# Side-chain preferences of a minibinder against a DUF3310 domain

A tryptophan marks one end of the binding site on the DUF3310 domain-containing protein, and a largely aliphatic, helical surface stretches away from its ring. Variants of an 82-residue minibinder were compared at this site. All structures and binding outcomes described here were computed, and none was measured experimentally.

Target sequence: MAKTRVSSPPSVAAQPTDVVNHPTHYTAGGIECIDAIAAATTGLEGIEAACTANAIKYLWRWKRKNGPEDLRKARWYINHMLGDN

Starting binder: SEEDEALISDDSDEEEAAAELAAGLPFDPKLYMRLIMKLIKLLIIFFLGRPSGAKRKRVKKKILNVIKLAIEMAMAAIKAAQ

The two are predicted to dock like this:
Amino acid sequence: MAKTRVSSPPSVAAQPTDVVNHPTHYTAGGIECIDAIAAATTGLEGIEAACTANAIKYLWRWKRKNGPEDLRKARWYINHMLGDN
Amino acid sequence: SEEDEALISDDSDEEEAAAELAAGLPFDPKLYMRLIMKLIKLLIIFFLGRPSGAKRKRVKKKILNVIKLAIEMAMAAIKAAQ
């Protein structure tokens, strides 16, 4: 599968409101969480997609949210998916 | 594919993370993100590529090691901030 980076659509760069169209609160280290989730879940469905999205979310946000609890949840979702397969 | 095999066989990020943890170095956000991106690529291989036999075992073991190290780095960062 070709790896195509989905940057935000090249909306008009001269428009200040483009920042409002793409929330940046998930940006950590220059990579947006939603873009990482989209890449990881392409072609997945159902429980596998949901678990993958949750694991990525917890790995992205732990510093700003629940710290150790988010990390334990991320590990749980990864182990859960691998145990069923 | 040859790209998948290179990723599965490349332990350089994991070795760097283990060395930084053993040395007690401060949290390295770029290395952490490289581990997370590697984890994502490995999950794609595992669930979309659906490997079997020995390859499946290798990919699974690699996934578990990558997430283990990423979590250890993050836990160490939390501890250091307290």
């Amino acid at each position: 599968m070709a790896k195509t980076r989905v940057s935000s659509p090249p909306s008009v760069a001269a428009q200040p409101t483009d920042v409002v169209n793409h929330p940046t609160h998930y940006t950590a280290g220059g990579i947006e969480c939603i873009d990482a989730i989209a890449a990881a879940t392409t072609g997945l469905e159902g429980i596998e997609a949901a678990c993958t999205a949750n694991a990525i979310k917890y790995l992205w946000r732990w510093k700003r949210k629940n710290g150790p609890e988010d990390l334990r949840k991320a590990r749980w979702y990864i182990n859960h998916m691998l145990g069923d397969n | 594919s040859e790209e998948d095999e290179a990723l599965i066989s490349d332990d350089s990020d994991e070795e760097e993370a283990a060395a930084e943890l053993a040395a007690g170095l401060p949290f390295d956000p770029k290395l952490y993100m490289r581990l997370i991106m590697k984890l994502i690529k490995l999950l794609i291989i595992f669930f979309l590529g659906r490997p079997s036999g020995a390859k499946r075992k290798r990919v699974k073991k690699k996934i578990l090691n990558v997430i283990k190290l990423a979590i250890e780095m993050a836990m160490a960062a939390i501890k250091a901030a307290q």

The binder engaged the site mainly through helices 3 and 4, both of which touched that tryptophan, target Trp62. Each trial modified the current lead, initially the starting design, and its substitutions were carried forward only where stated.

## Trial 1. M33I and L64Q

Binder Met33, in helix 3, rested on target Trp60, while Leu64, in helix 4, touched target Leu82. Together, M33I and L64Q were predicted to be neutral, leaving the current lead unchanged. Ile33 shifted to target Ala28, and Gln64 kept the leucine contact while hydrogen-bonding to target Asp84. A loss and a gain may have cancelled.

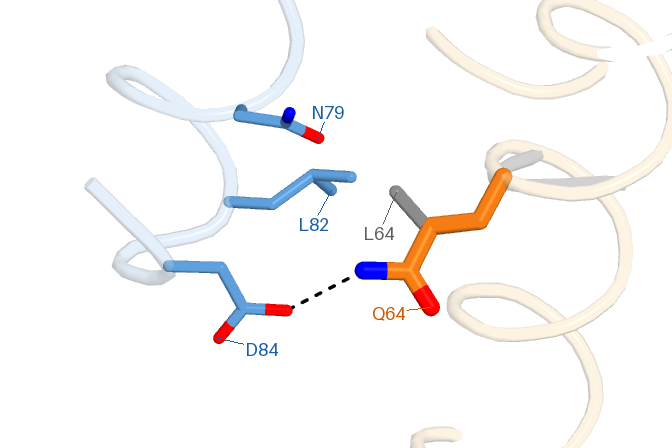
L64Q beside target Asn79, Leu82 and Asp84, with the old side chain gray, the new one orange and target residues blue. The close-ups each come from a single predicted structure, whose polar contacts are dashed; the text counts only contacts that most of the models share.

## Trial 2. I40L and F46I

In helix 3, I40L altered a residue lying against target Ala40 and Ile56, and F46I removed a ring from target Leu82. Predicted binding was weaker. The variant could not be placed reliably, which suggests that hydrophobicity alone was insufficient at one or both positions.

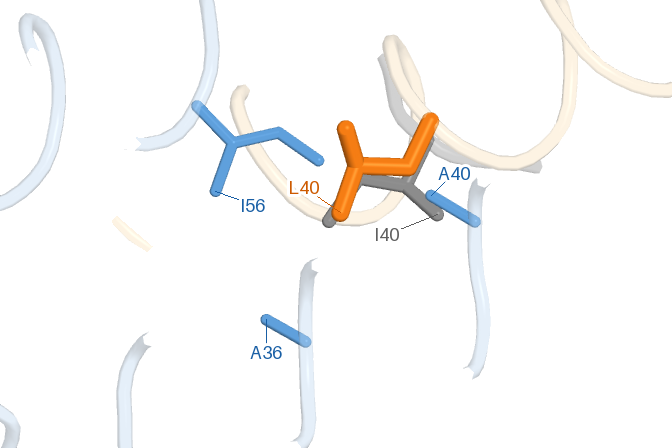
I40L near target Ala36, Ala40 and Ile56.

## Trial 3. I40V and K60L

I40V shortened the same isoleucine, while K60L replaced a helix 4 lysine touching target Leu82. The calculation disfavored the pair and settled on no clear binding geometry. Reduced packing or the lost charge could have been responsible.

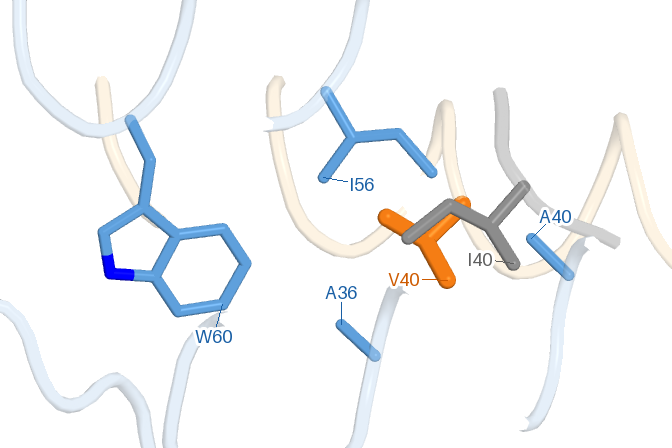
I40V with target Ala36, Ala40, Ile56 and Trp60.

## Trial 4. L64M and I67F

L64M and I67F changed helix 4 residues that contacted target Leu82 and Ile78, respectively. Predicted affinity was lower, and the arrangement of the complex was uncertain. A ring may have been too bulky at binder position 67, although the methionine could also have contributed.

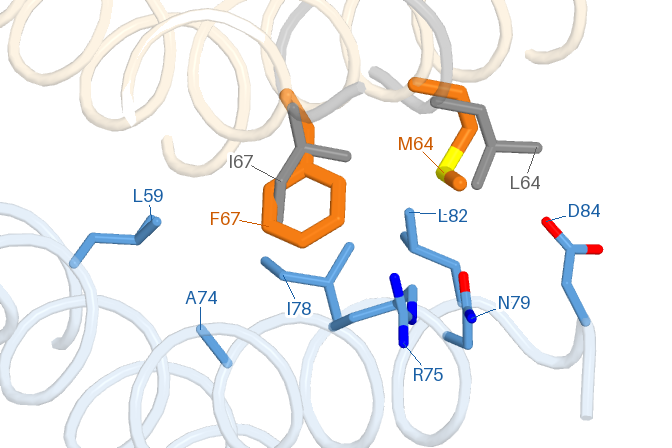
I67F and L64M near target Leu59, Arg75, Ile78 and Leu82.

## Trial 5. R56W and K60F

R56W and K60F made two basic residues of helix 4 aromatic. Arg56 had no persistent partner, whereas Lys60 lay against target Leu82. The combination was predicted to be deleterious. No dependable complex emerged, so a penalty for losing positive charge near the target's C-terminal aspartate remained conjecture.

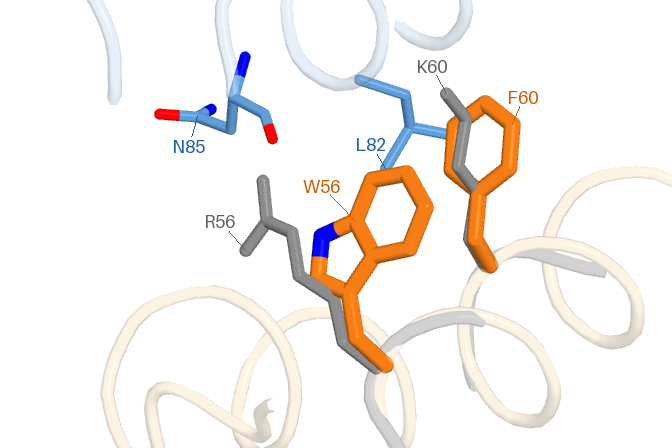
K60F and R56W superposed on the earlier pose, beside target Leu82 and Asn85.

## Trial 6. F47L and L64K

F47L reduced a helix 3 side chain contacting target Leu44, Glu48 and Met81, and L64K replaced the leucine beside target Leu82. Predicted affinity was much higher, and this variant became the current lead.

Both new residues retained the old partners, and Lys64 added a salt bridge to target Asp84. Elsewhere, binder Arg50 paired with target Glu48, and binder Ile67 reached target Leu59. Lysine can pack through its methylenes while offering a terminal charge, and the smaller leucine may have let the helices seat better. Neither substitution was tested alone.

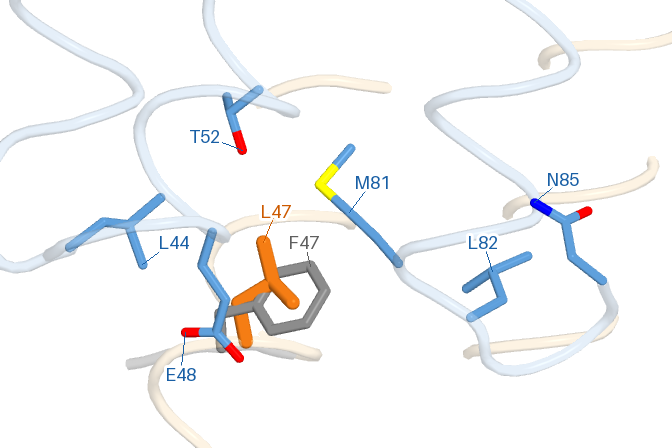
F47L among target Leu44, Glu48, Thr52 and Met81.

## Trial 7. Y32L and M75I

Binder Tyr32, in helix 3, lay against target Trp62 and hydrogen-bonded to it and to the target Leu59 backbone. Met75, in helix 4, covered target Pro68 and Leu71. With Y32L and M75I, predicted binding was far weaker, and the binder had no well-defined placement. Leucine's inability to form side-chain hydrogen bonds was one plausible cause.

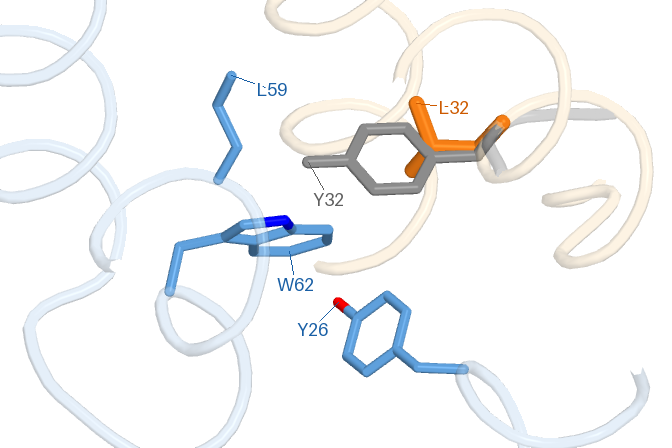
Y32L overlaid on the earlier pose, with target Tyr26, Leu59 and Trp62.

## Trial 8. L47S and A74W

L47S put a small polar residue where leucine met target Leu44, Glu48 and Met81, while A74W enlarged a helix 4 alanine facing target Trp62 and Leu71. The pair was strongly disfavored by the calculation, which gave no trustworthy pose. Serine may have left a cavity, or tryptophan may have lacked room.

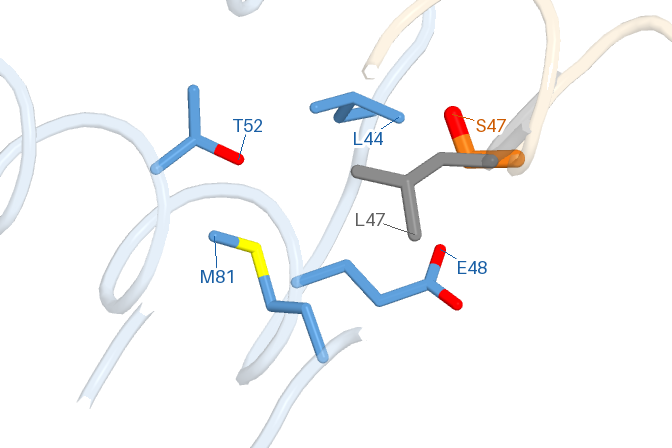
L47S mapped onto the earlier pose, among target Leu44, Glu48, Thr52 and Met81.

## Trial 9. L48M and I67L

Leu48, late in binder helix 3, touched target loop residues Gly43 and Leu44, and binder Ile67 contacted target Leu59 and Ile78. L48M with I67L was predicted to be beneficial, and both entered the current lead. Met48 preserved the loop contacts, Leu67 lay against target Arg75 and Ile78, and binder Ala77 now reached target Trp62. With hydrophobicity conserved, the gain probably reflected shape.

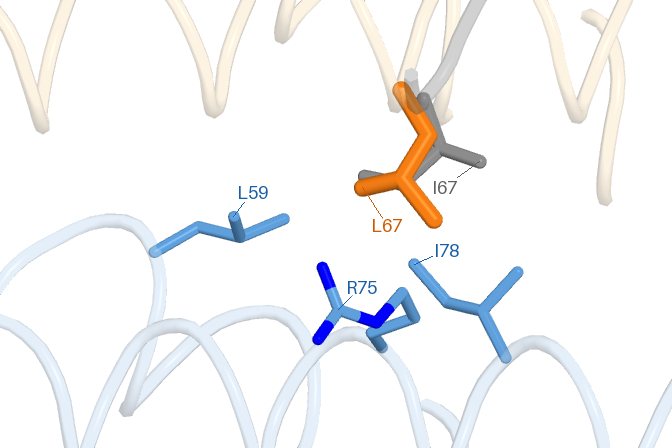
I67L beside target Leu59, Arg75 and Ile78.

## Trial 10. M33V and K60R

M33V shortened the methionine on target Trp60. K60R replaced a lysine that by now touched target Leu82, hydrogen-bonded to its backbone and paired with target Asp84. Predicted affinity was much lower.

Val33 moved to target Ala28, and Arg60 kept the packing and salt bridge but not the backbone bond, although binder Lys64 gained a hydrogen bond to target Asn79. A similar shift at position 33 had been tolerated in trial 1, so the lost bond may have mattered more.

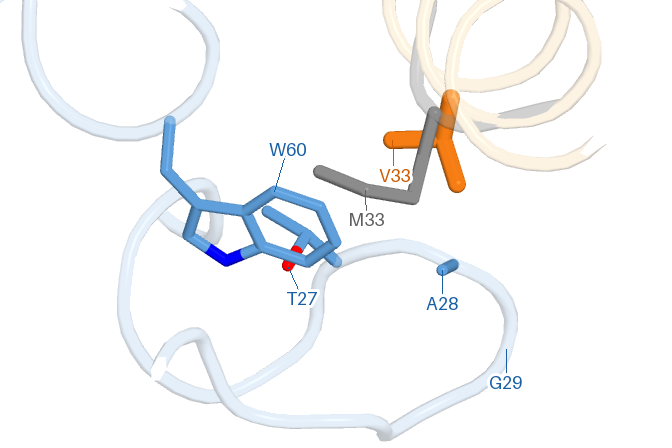
M33V near target Thr27, Ala28, Gly29 and Trp60.

## Trial 11. L67F and I71V

In helix 4, L67F enlarged the residue on target Arg75 and Ile78, and I71V trimmed the one on target Leu71 and Arg75. The calculation heavily disfavored this variant. Phe67 added contacts with target Leu59 and Ala74, but Val71 only grazed target Leu71. The extra aromatic packing apparently did not compensate, and may itself have been awkward.

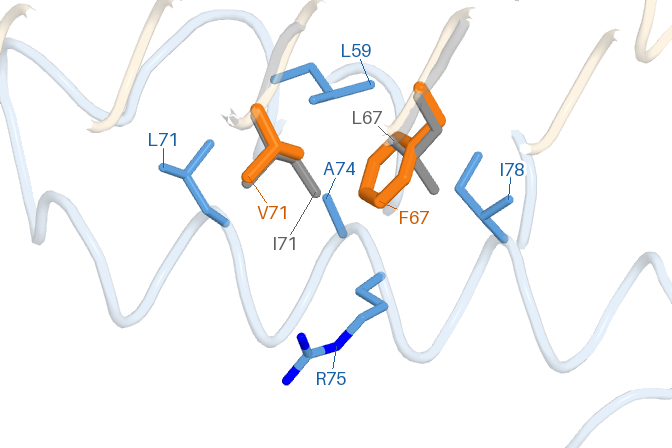
L67F and I71V with target Leu59, Leu71, Arg75 and Ile78.

## Trial 12. L39W and I44F

L39W and I44F introduced rings into helix 3, where Leu39 touched target Ile78 and Ile44 touched target Ala40. Predicted binding weakened sharply. Trp39 spread across target Ala55, Ile56, Leu59 and Ile78, Phe44 turned to target Val20, and binder Leu67 exchanged target Arg75 for Leu59. The added bulk may have disturbed the neighboring fit.

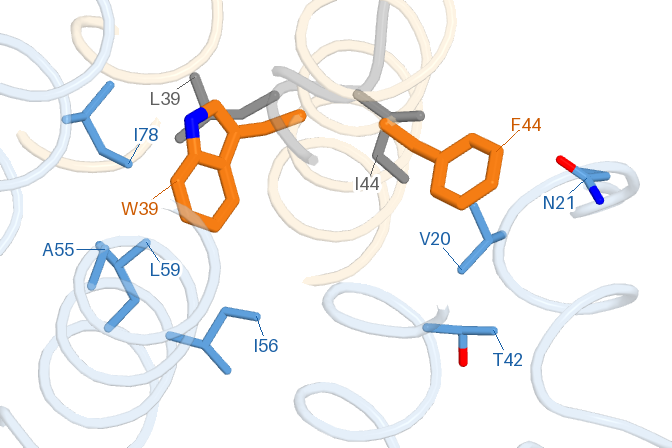
L39W and I44F near target Val20, Ala55, Ile56, Leu59 and Ile78.

## Trial 13. I40Y and A77Y

Binder Ile40 sat on target Ala40 and Ile56, and Ala77, in helix 4, bordered target Trp62. Jointly, I40Y and A77Y were predicted to be highly deleterious. Both tyrosines kept those partners, and Tyr77 also reached target Lys63, but binder Ile71 lost target Leu71. The larger residues perhaps displaced helix 4.

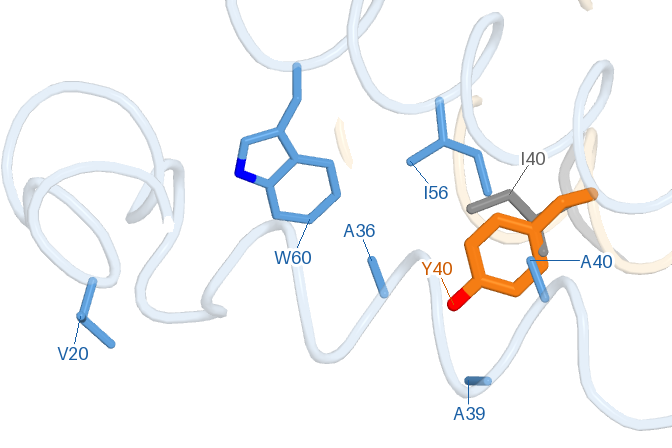
I40Y among target Ala36, Ala40, Ile56 and Trp60.

## Trial 14. I36V and I40S

I36V and I40S shrank two helix 3 isoleucines, the first on target Leu59 and Trp60, the second on target Ala40 and Ile56. Predicted affinity fell steeply. Val36 retained only target Leu59 and Ser40 only target Ala40, while binder Met37 and Ile71 also lost contacts. The hydrophobic center was probably underfilled.

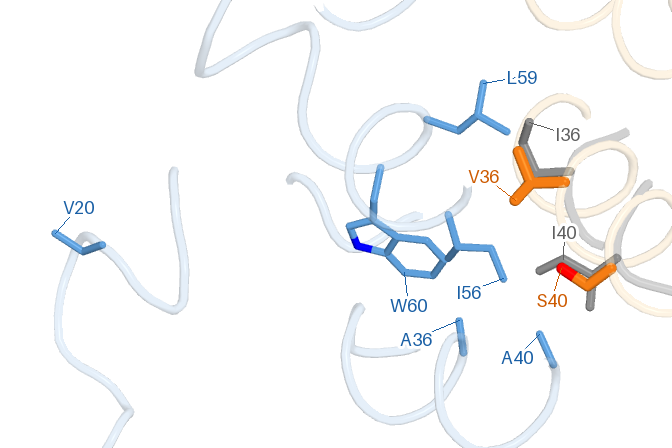
I40S and I36V facing target Ala40, Ile56, Leu59 and Trp60.

## Trial 15. K60E and I78V

K60E reversed the charge beside target Leu82 and Asp84, while I78V shortened a helix 4 residue touching target Trp62, Gly67 and Pro68. Much weaker binding was predicted. Glu60 lost the hydrogen bond and salt bridge and scarcely reached target Leu82, and Val78 lost target Gly67. Repulsion from target Asp84 may have compounded the looser packing.

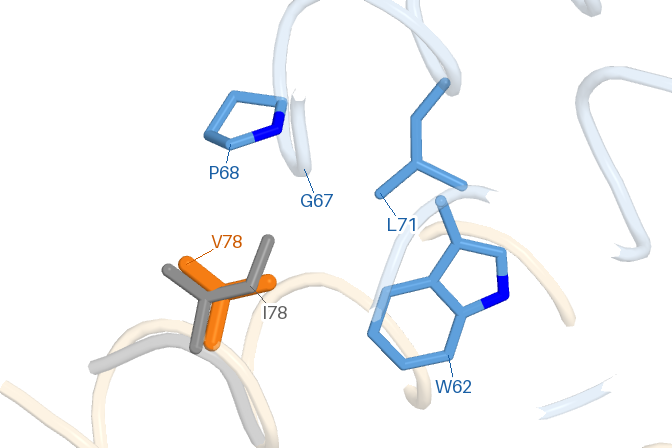
I78V beside target Trp62, Gly67, Pro68 and Leu71.

## Trial 16. Y32I and M33A

Y32I removed the tyrosine bonded to target Leu59 and Trp62, and M33A truncated the methionine on target Trp60. Predicted affinity was far lower, with no reliable model of the complex. The parallel with trial 7 suggested a need for tyrosine, though neither trial isolated it.

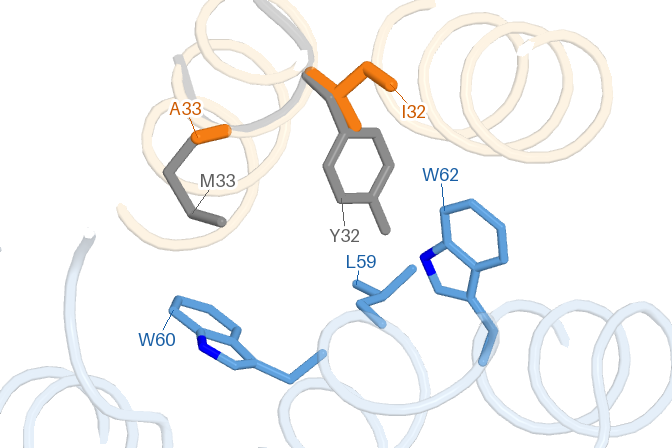
Y32I and M33A placed on the earlier pose, with target Leu59, Trp60 and Trp62.

## Trial 17. I36A and F46V

I36A cut back the helix 3 residue on target Leu59 and Trp60, and F46V the one on target Leu82. This pair was disfavored by the calculation. Ala36 held only target Trp60, and Val46 made marginal contact. New interactions, including a hydrogen bond from binder Arg56 to the target Leu82 backbone, seemingly failed to offset the lost packing.

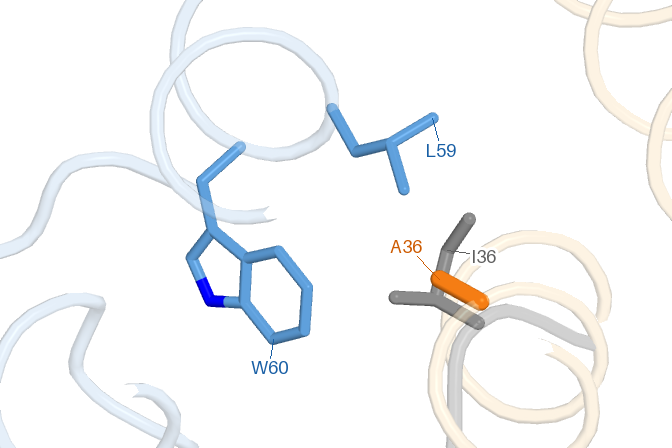
I36A next to target Leu59 and Trp60.

## Trial 18. I44R and K68N

I44R replaced the helix 3 isoleucine on target Ala40, and K68N changed a helix 4 lysine without a stable partner. Predicted binding was stronger, and both substitutions were retained. Arg44 still touched target Ala40 and hydrogen-bonded to the backbone of target Ala39, Ala40 and Thr42, while Asn68 bonded to target Arg75. Arginine probably suited the carbonyls exposed where that target helix ends, although either substitution could have supplied the gain.

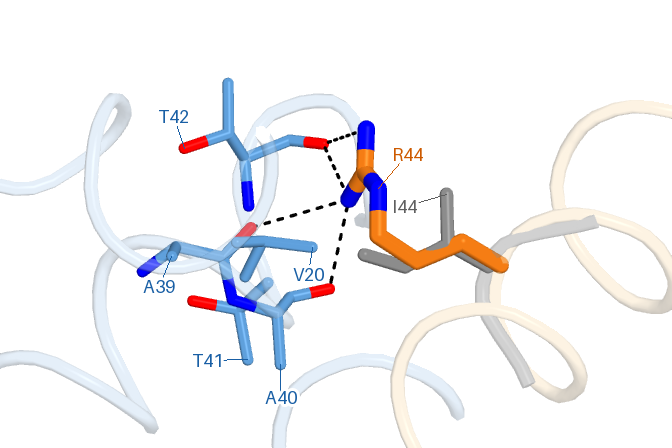
I44R with target Ala39, Ala40, Thr41 and Thr42.

## The resulting design and the preferences of the site

The best design overall carried I44R, F47L, L48M, L64K, I67L and K68N. Its modelled interface was confident, and its predicted binding was far stronger than that of the start.

Final binder: SEEDEALISDDSDEEEAAAELAAGLPFDPKLYMRLIMKLIKLLRIFLMGRPSGAKRKRVKKKIKNVLNLAIEMAMAAIKAAQ

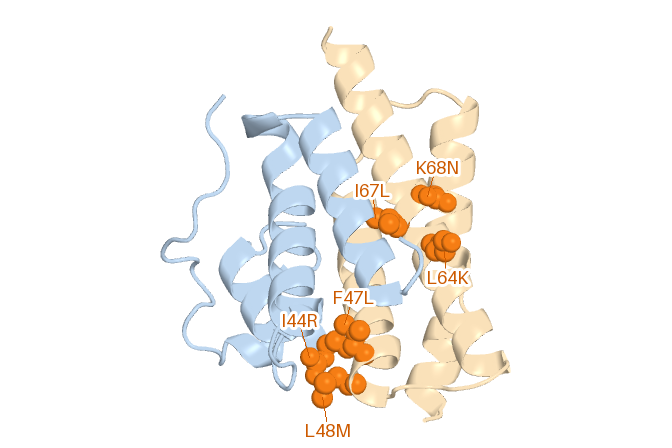
The final complex, with the target pale blue, the binder pale orange and side chains differing from the start as orange spheres.

Because substitutions came in pairs, individual preferences remained inferences. Around target Trp62, the predictions favored a hydrogen-bonding tyrosine at binder position 32, small residues at 74 and 77, and isoleucine at 78. Across the hydrophobic center, they favored binder Ile36, Ile40, Leu67 and Ile71, with Phe46, Leu47 and Met48 extending the packing.

At the rim, they favored lysines at binder positions 60 and 64 facing target Asp84, binder Arg50 facing target Glu48, and hydrogen bonding from binder Arg44 and Asn68. The calculation disfavored variants that shrank the central side chains, replaced binder Tyr32 or Lys60, or introduced aromatic bulk at binder positions 39, 40, 44, 67, 74 or 77.